# Nanobody variants against a DUF1569 domain-containing protein

The target was a DUF1569 domain-containing protein from Cyclobacteriaceae.

Target sequence: MNKSIFDQNAVEEVISRVAKLNATDNAKWGRMTATEMLAHCNLAHQSILKAPKAEKDGGFKKWVTKLYFIYWMKEFPKGAKGPGRFDMKDKVDISLFEEEKSKYKHIIGKYAKLDQKLSGYHPRFGALSHKEWGVFVWRHADHHLRQFGL

Starting nanobody, numbered sequentially along the chain: EVQLVESGGGLVQPGRSLTLSCAASGFTSSNLLMGWYRQAPGKQRELVAAIFRTDTYYADSVKGRFTISRDNAKNSIYLQMNSLRPEDTALYYCAIIRGWRSVRSGSEYFSYWGQGTQVTVSS

Folding the sequences together gives this model.
Amino acid sequence: MNKSIFDQNAVEEVISRVAKLNATDNAKWGRMTATEMLAHCNLAHQSILKAPKAEKDGGFKKWVTKLYFIYWMKEFPKGAKGPGRFDMKDKVDISLFEEEKSKYKHIIGKYAKLDQKLSGYHPRFGALSHKEWGVFVWRHADHHLRQFGL
Amino acid sequence: EVQLVESGGGLVQPGRSLTLSCAASGFTSSNLLMGWYRQAPGKQRELVAAIFRTDTYYADSVKGRFTISRDNAKNSIYLQMNSLRPEDTALYYCAIIRGWRSVRSGSEYFSYWGQGTQVTVSS
Repeated sequence: MNKSIFDQNAVEEVISRVAKLNATDNAKWGRMTATEMLAHCNLAHQSILKAPKAEKDGGFKKWVTKLYFIYWMKEFPKGAKGPGRFDMKDKVDISLFEEEKSKYKHIIGKYAKLDQKLSGYHPRFGALSHKEWGVFVWRHADHHLRQFGL
Repeated sequence: EVQLVESGGGLVQPGRSLTLSCAASGFTSSNLLMGWYRQAPGKQRELVAAIFRTDTYYADSVKGRFTISRDNAKNSIYLQMNSLRPEDTALYYCAIIRGWRSVRSGSEYFSYWGQGTQVTVSS
């Protein structure tokens, strides 16, 4: 039931959905343009691939938060306020849409071809296992695609 | 009606072991986040260990010495306490730990717990 971005079928689904995104599409919630959403995702998804091994577990509160958002919920809550909404300094112009979309597909494609396990730290959820990172990245991508009606 | 009943406490010498049990009734506990809290005289109640399905969490003070486990057939969770120390002396509570109640509300943490079982570690 929990999808993972490490599955090739999940990667293909995300790529197919983002292919339908147009530069002028409006978000159903939040303040990001389509280009800003792609840039946000590119930064997040690439940073997860490059993250060093977590050195701490983050404590009980983050562990409980992880359980509810990764395991209990099927999708991230619609309309939930996240840090990305406060990125008012976003300098990603609409002219970069196709470049950011191409980067998005390339970065997502890496997840199905990983040679090494992910072991990074998430500021909200603490240290995540490799399996948990696969679920998180899928849900993060799914959340922002749904944000644009995809 | 919902009940959590703790048992297995007692007076033991330092270095010894105890197993606490928590039987749940009036509901199925298998998909709930459950755990053990403890409260020593004059101190605030603190988390000891928690379990959700097979995923576990331990307070730093007990990591490596205590083991939480679940038996779904008996609708119960357990706390195996090894290498007990005087500072483990406390009233131990079994609890249901906050669940996500609504996508929109961001439910506050709350716990439901029983009357507790006393563990006393003394020479």

Every structure and outcome below was predicted by computer, and none was confirmed by experiment.

## 1. A50->Y + I97->L

The computed result for A50->Y + I97->L was much weaker binding than the starting design's. Binder A50, in CDR2, had rested against target F60 and W63, and binder I97 against the same phenylalanine. The mutant could not be placed reliably, perhaps because tyrosine overfilled a space suited to a methyl group.

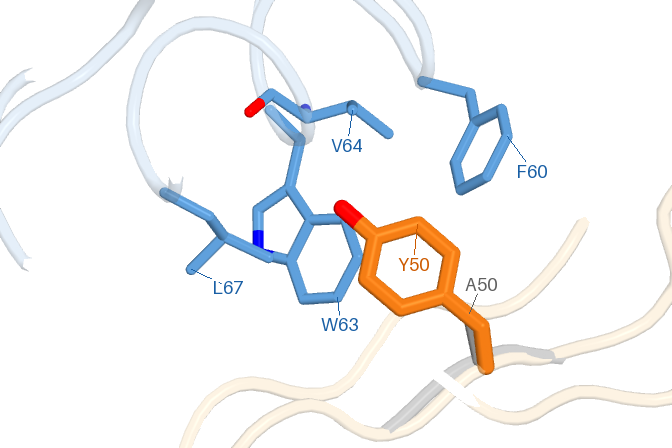
A50->Y overlaid on the earlier pose near target F60 and W63, with the old side chain gray, the new one orange and target residues blue. Here and below, any dashes link polar atoms that lie close in one sampled model; the text follows the consensus of the predictions, so the two can differ.

## 2. A50->W + T56->M

With A50->W + T56->M in place, predicted binding was far weaker than for the current lead, still the starting design. Binder T56 had only grazed target W63, so crowding at position 50 was again the likelier cause, although no dependable structure emerged to check it.

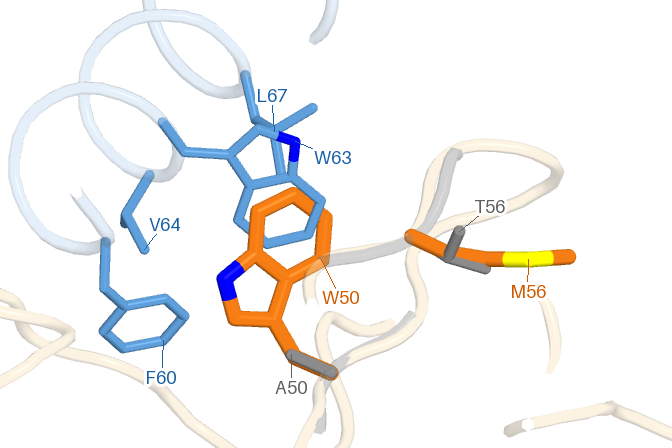
A50->W + T56->M overlaid on the earlier pose near target F60, W63, V64 and L67.

## 3. Y57->K

In terms of predicted binding, Y57->K was neither a gain nor a loss, and it was set aside. Lysine's long hydrocarbon stem apparently substituted for the ring against target G59, F60 and W63. The backbone hydrogen bond moved from target F60 to G58, and a salt bridge formed with target D57.

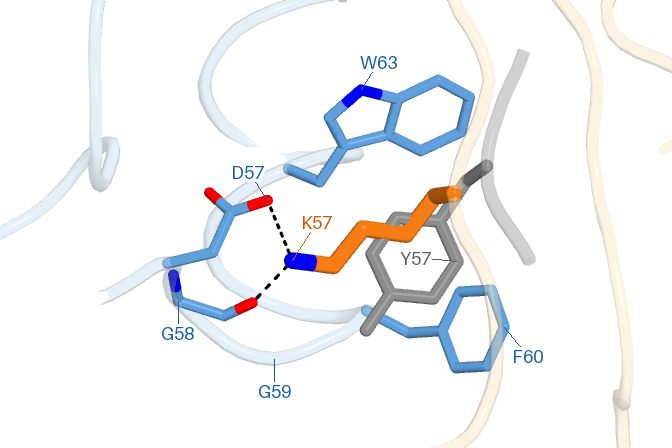
Y57->K beside target D57, G58, G59, F60 and W63.

## 4. F52->S + T56->N + Y57->W

Modelling F52->S + T56->N + Y57->W gave much weaker binding. Binder F52 had lain against target L67 and W72, a greasy surface that small, polar serine would cover poorly. With several changes and an uncertain pose, however, no single cause could be assigned.

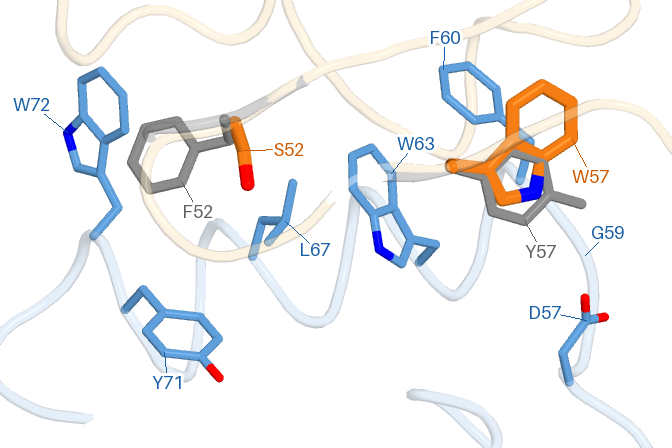
F52->S + Y57->W overlaid on the earlier pose near target F60, W63, L67 and W72.

## 5. Y57->L + Y109->W

With Y57->L + Y109->W, binding was predicted to be weaker than for the current lead. Leucine could not hydrogen-bond to the target backbone as tyrosine and lysine had, while binder Y109 had only skimmed target K61. The missing bond was a plausible explanation, but the pose was too uncertain to tell.

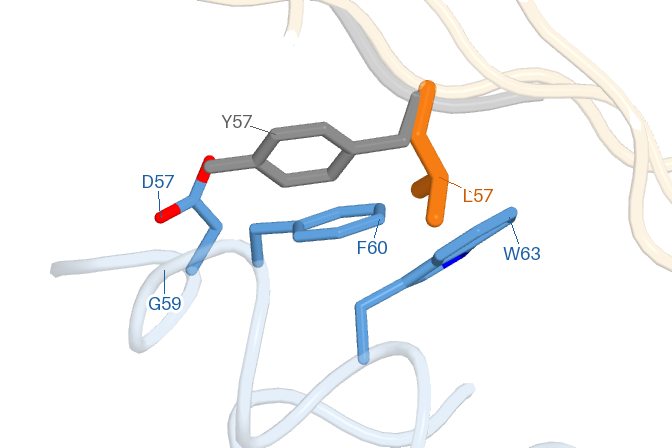
Y57->L overlaid on the earlier pose near target G59, F60 and W63.

## 6. N31->D + Y57->K + Y109->L

For predicted binding, N31->D + Y57->K + Y109->L was about level with the current lead, which stayed. Binder K57 again paired with target D57, binder L109 reached target V64, and binder D31 made no lasting contact. The pose shifted, bringing binder F52 against target W63 and Y71, yet the added contacts brought no net benefit.

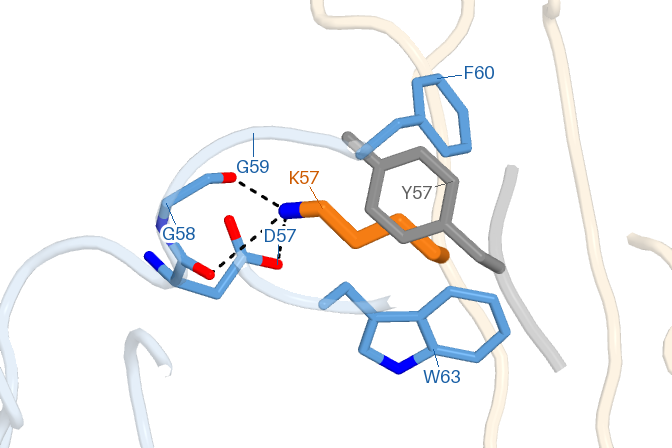
Y57->K with target D57, G58, G59, F60 and W63.

## 7. D55->L

The computed result for D55->L was tighter binding, and this mutant became the current lead. Binder D55 had touched target W63 and L67 and formed a salt bridge with K66, but it also sat near the target's like-charged E132. Leucine instead nestled against target L67 and Y71. Relieving the repulsion and matching a nonpolar surface probably outweighed the lost salt bridge.

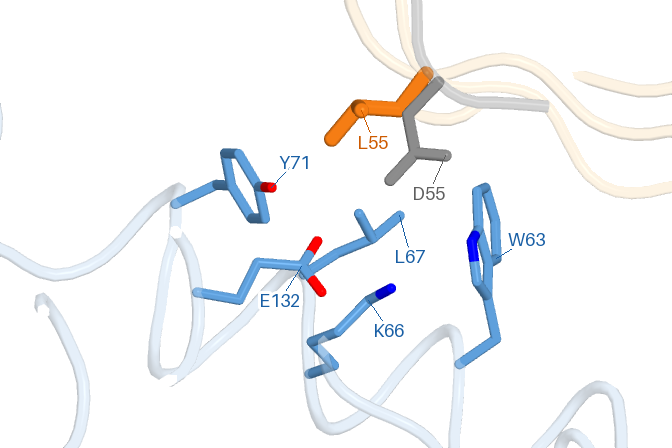
D55->L among target W63, K66, L67, Y71 and E132.

## 8. N31->D + Y57->K

With N31->D + Y57->K added, predicted binding was stronger than for the current lead, and both were carried forward. Binder D31 gave up a faint touch on target W72, while binder K57 hydrogen-bonded to the backbone of target G58.

Elsewhere, binder W100 gained target L67 and W72, binder D60 no longer sat near the like-charged target D57, and binder I97 lost target F60. Both changes had appeared in the neutral mutant 6, so their value seemed to depend on the surrounding sequence.

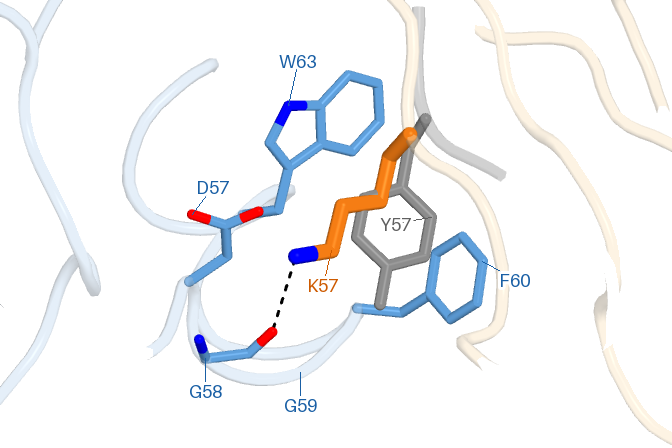
Y57->K near target G58, G59, F60 and W63.

## 9. F52->S + R53->Y

In terms of predicted binding, F52->S + R53->Y was a large step backward. Binder F52 had covered target L67, whereas binder R53 had only brushed target Y71. As in mutant 4, serine at 52 came with an unreliable pose, suggesting that the ring mattered.

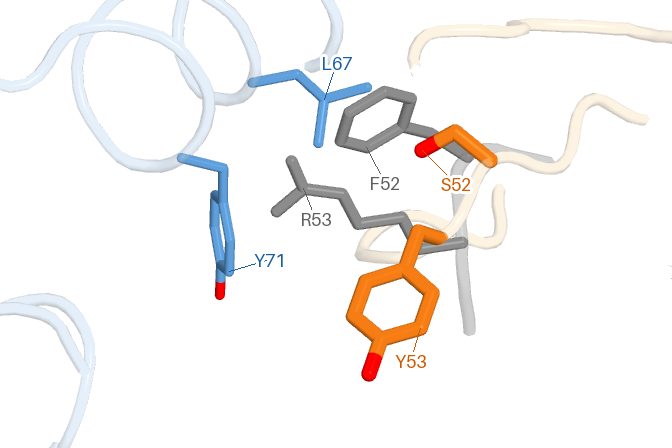
F52->S + R53->Y overlaid on the earlier pose near target L67 and Y71.

## 10. I51->V + W100->Y

Weaker binding was computed for I51->V + W100->Y. Binder W100, in CDR3, had spanned target L67, Y68 and W72, but the smaller tyrosine held no consistent contact. Binder I51 had scarcely met the target, making the lost tryptophan the likelier cause.

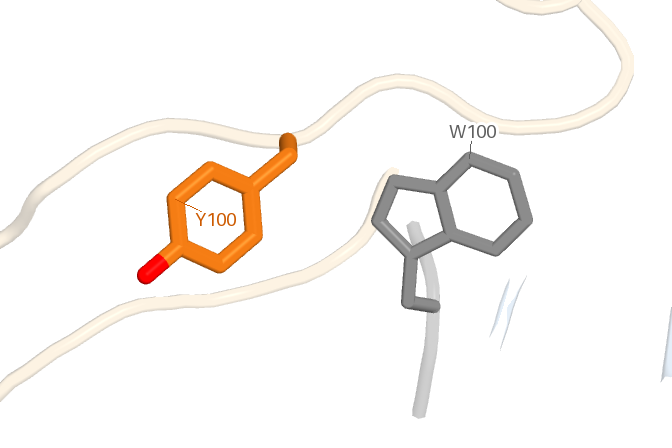
W100->Y, with the earlier binder overlaid on the new pose.

## 11. K57->Y + W100->R + V103->R

With K57->Y + W100->R + V103->R in place, predicted binding was about the same as for the current lead, which was retained. Binder Y57 regained its backbone hydrogen bond to target F60, while position 103 lost target Y68. Binder R100 lay against target W72 and hydrogen-bonded to its backbone, and binder F52, R98 and Y109 also gathered there, possibly compensating for the missing tryptophan.

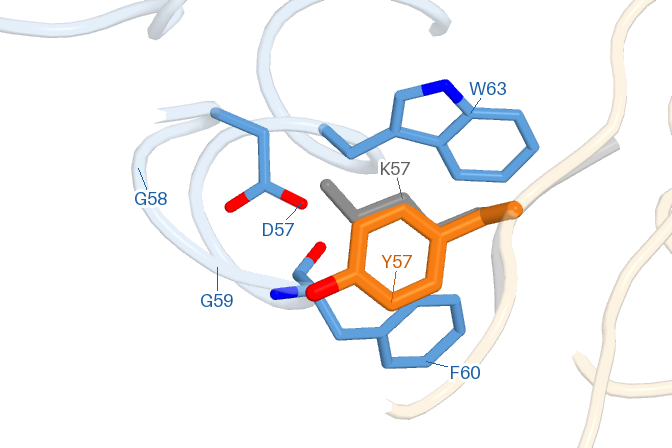
K57->Y beside target D57, G58, G59, F60 and W63.

## 12. K57->Y + A59->F + V103->R

For predicted binding, K57->Y + A59->F + V103->R was an improvement, and this mutant became the current lead. Binder Y57 again hydrogen-bonded to the backbone of target F60, but neither F59 nor R103 of the binder held the target steadily.

Binder R53 gained a hydrogen bond to the backbone of target Y71, binder I97 recovered target F60, and binder W100 reached target V64. Against this, binder K63 lost its salt bridge to target D57, and binder Y109 left target K61 and V64. The benefit may have been indirect, and no single change could be credited.

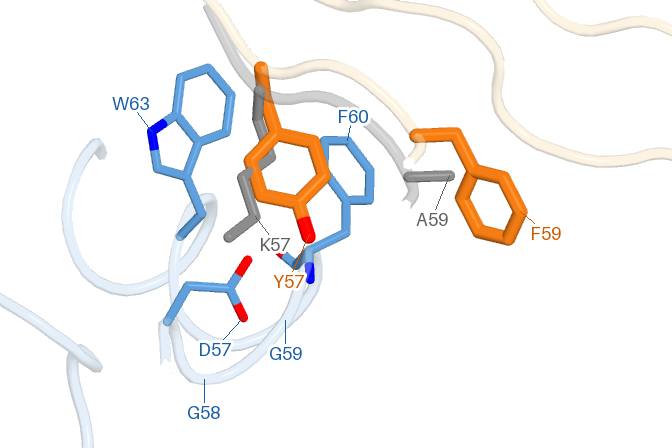
K57->Y + A59->F near target D57, G59, F60 and W63.

## 13. F52->L

Modelling F52->L alone gave much weaker binding. Leucine still touched target L67, but the hydrogen bonds from binder R53 and S107 to target Y71 and Y68, respectively, disappeared. Being nonpolar was evidently not enough, and the flat ring may have helped seat the loops.

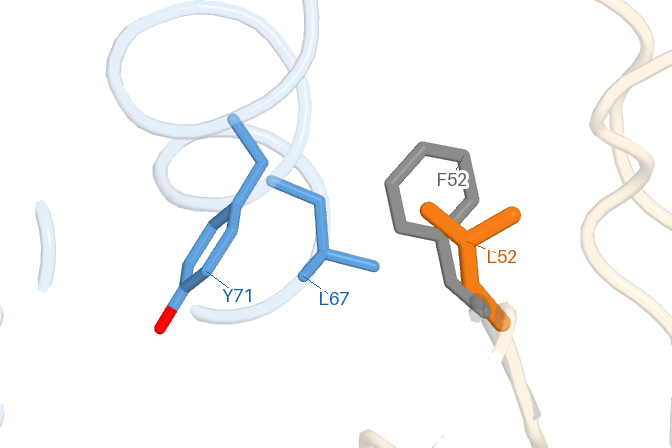
F52->L beside target L67 and Y71.

## 14. F52->L + S107->Y

With F52->L + S107->Y, predicted binding was far weaker than for the current lead. Binder S107 had touched and hydrogen-bonded to target Y68, whereas the bulkier tyrosine found no stable partner. Because F52->L had been so costly alone, this showed only that S107->Y did not rescue it.

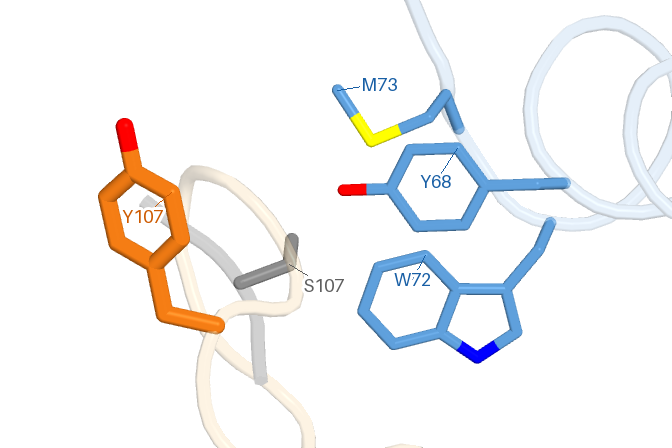
S107->Y near target Y68, W72 and M73.

## 15. W100->V + S102->M

In terms of predicted binding, W100->V + S102->M was a major setback. Binder W100 had covered target V64, L67, Y68 and W72, but valine reached only W72, and binder S107 also lost target Y68. Position 102 had been peripheral, so the short side chain at 100 was the likelier cause.

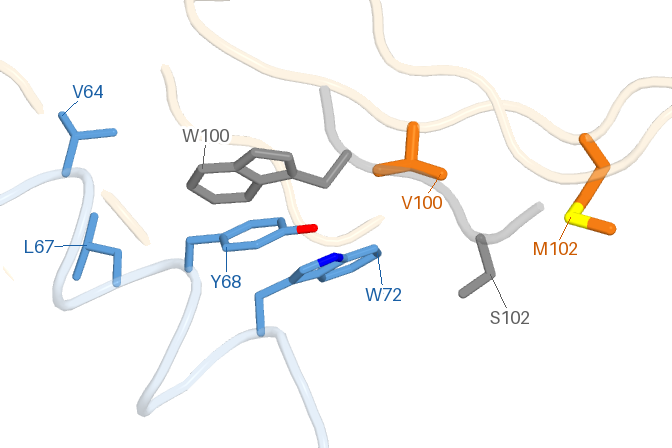
W100->V + S102->M with target V64, L67, Y68 and W72.

## 16. L33->W + T56->F + S107->W

Much weaker binding was computed for L33->W + T56->F + S107->W. Binder L33, in CDR1, had fitted against target W63, V64 and L67, and binder S107 against target Y68. The large rings may have crowded the interface, but without a trustworthy pose that remained a guess.

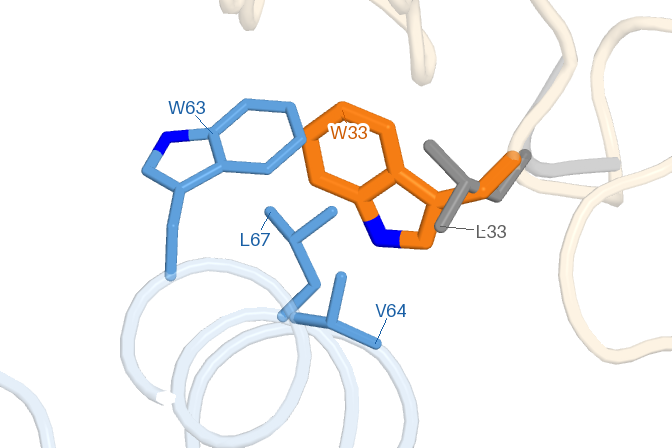
L33->W overlaid on the earlier pose near target W63, V64 and L67.

## What this target wants from a binder

The best design was mutant 12, predicted to bind far better than the start, with a confidently modelled interface. Its net changes were N31->D + D55->L + A59->F + V103->R.

Final sequence: EVQLVESGGGLVQPGRSLTLSCAASGFTSSDLLMGWYRQAPGKQRELVAAIFRTLTYYFDSVKGRFTISRDNAKNSIYLQMNSLRPEDTALYYCAIIRGWRSRRSGSEYFSYWGQGTQVTVSS

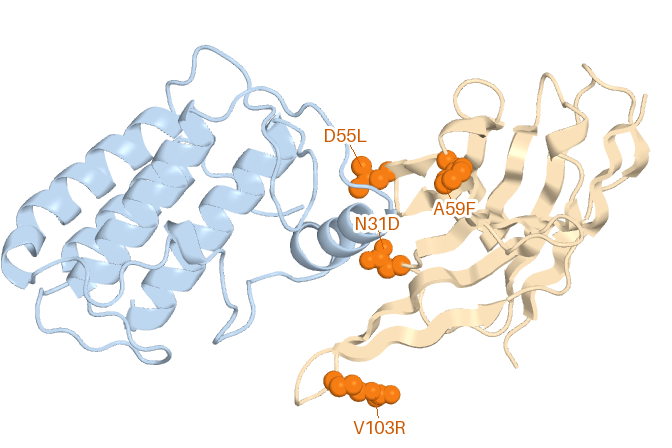
The final complex, with the target pale blue, the binder pale orange and side chains that differ from the start as orange spheres.

The predictions favored close, mostly nonpolar coverage of the target's helical F60, W63, V64, L67, Y68, Y71 and W72. Binder L33, L47, A50 and I97 covered the end around target F60 and W63, while binder R53 and S107 added hydrogen bonds toward the other end.

The clearest preferences, each isolated by a single change, were phenylalanine over leucine at binder position 52 and leucine over aspartate at 55. Position 57 suited a long side chain able to hydrogen-bond to the target backbone, either tyrosine or lysine. Position 100 did best with tryptophan, although arginine was tolerated in one combination.

The predictions argued against shrinking binder F52. Less certainly, since the changes came in groups, they also disfavored large rings at 33, 50 and 107, leucine at 57, and valine or tyrosine at 100.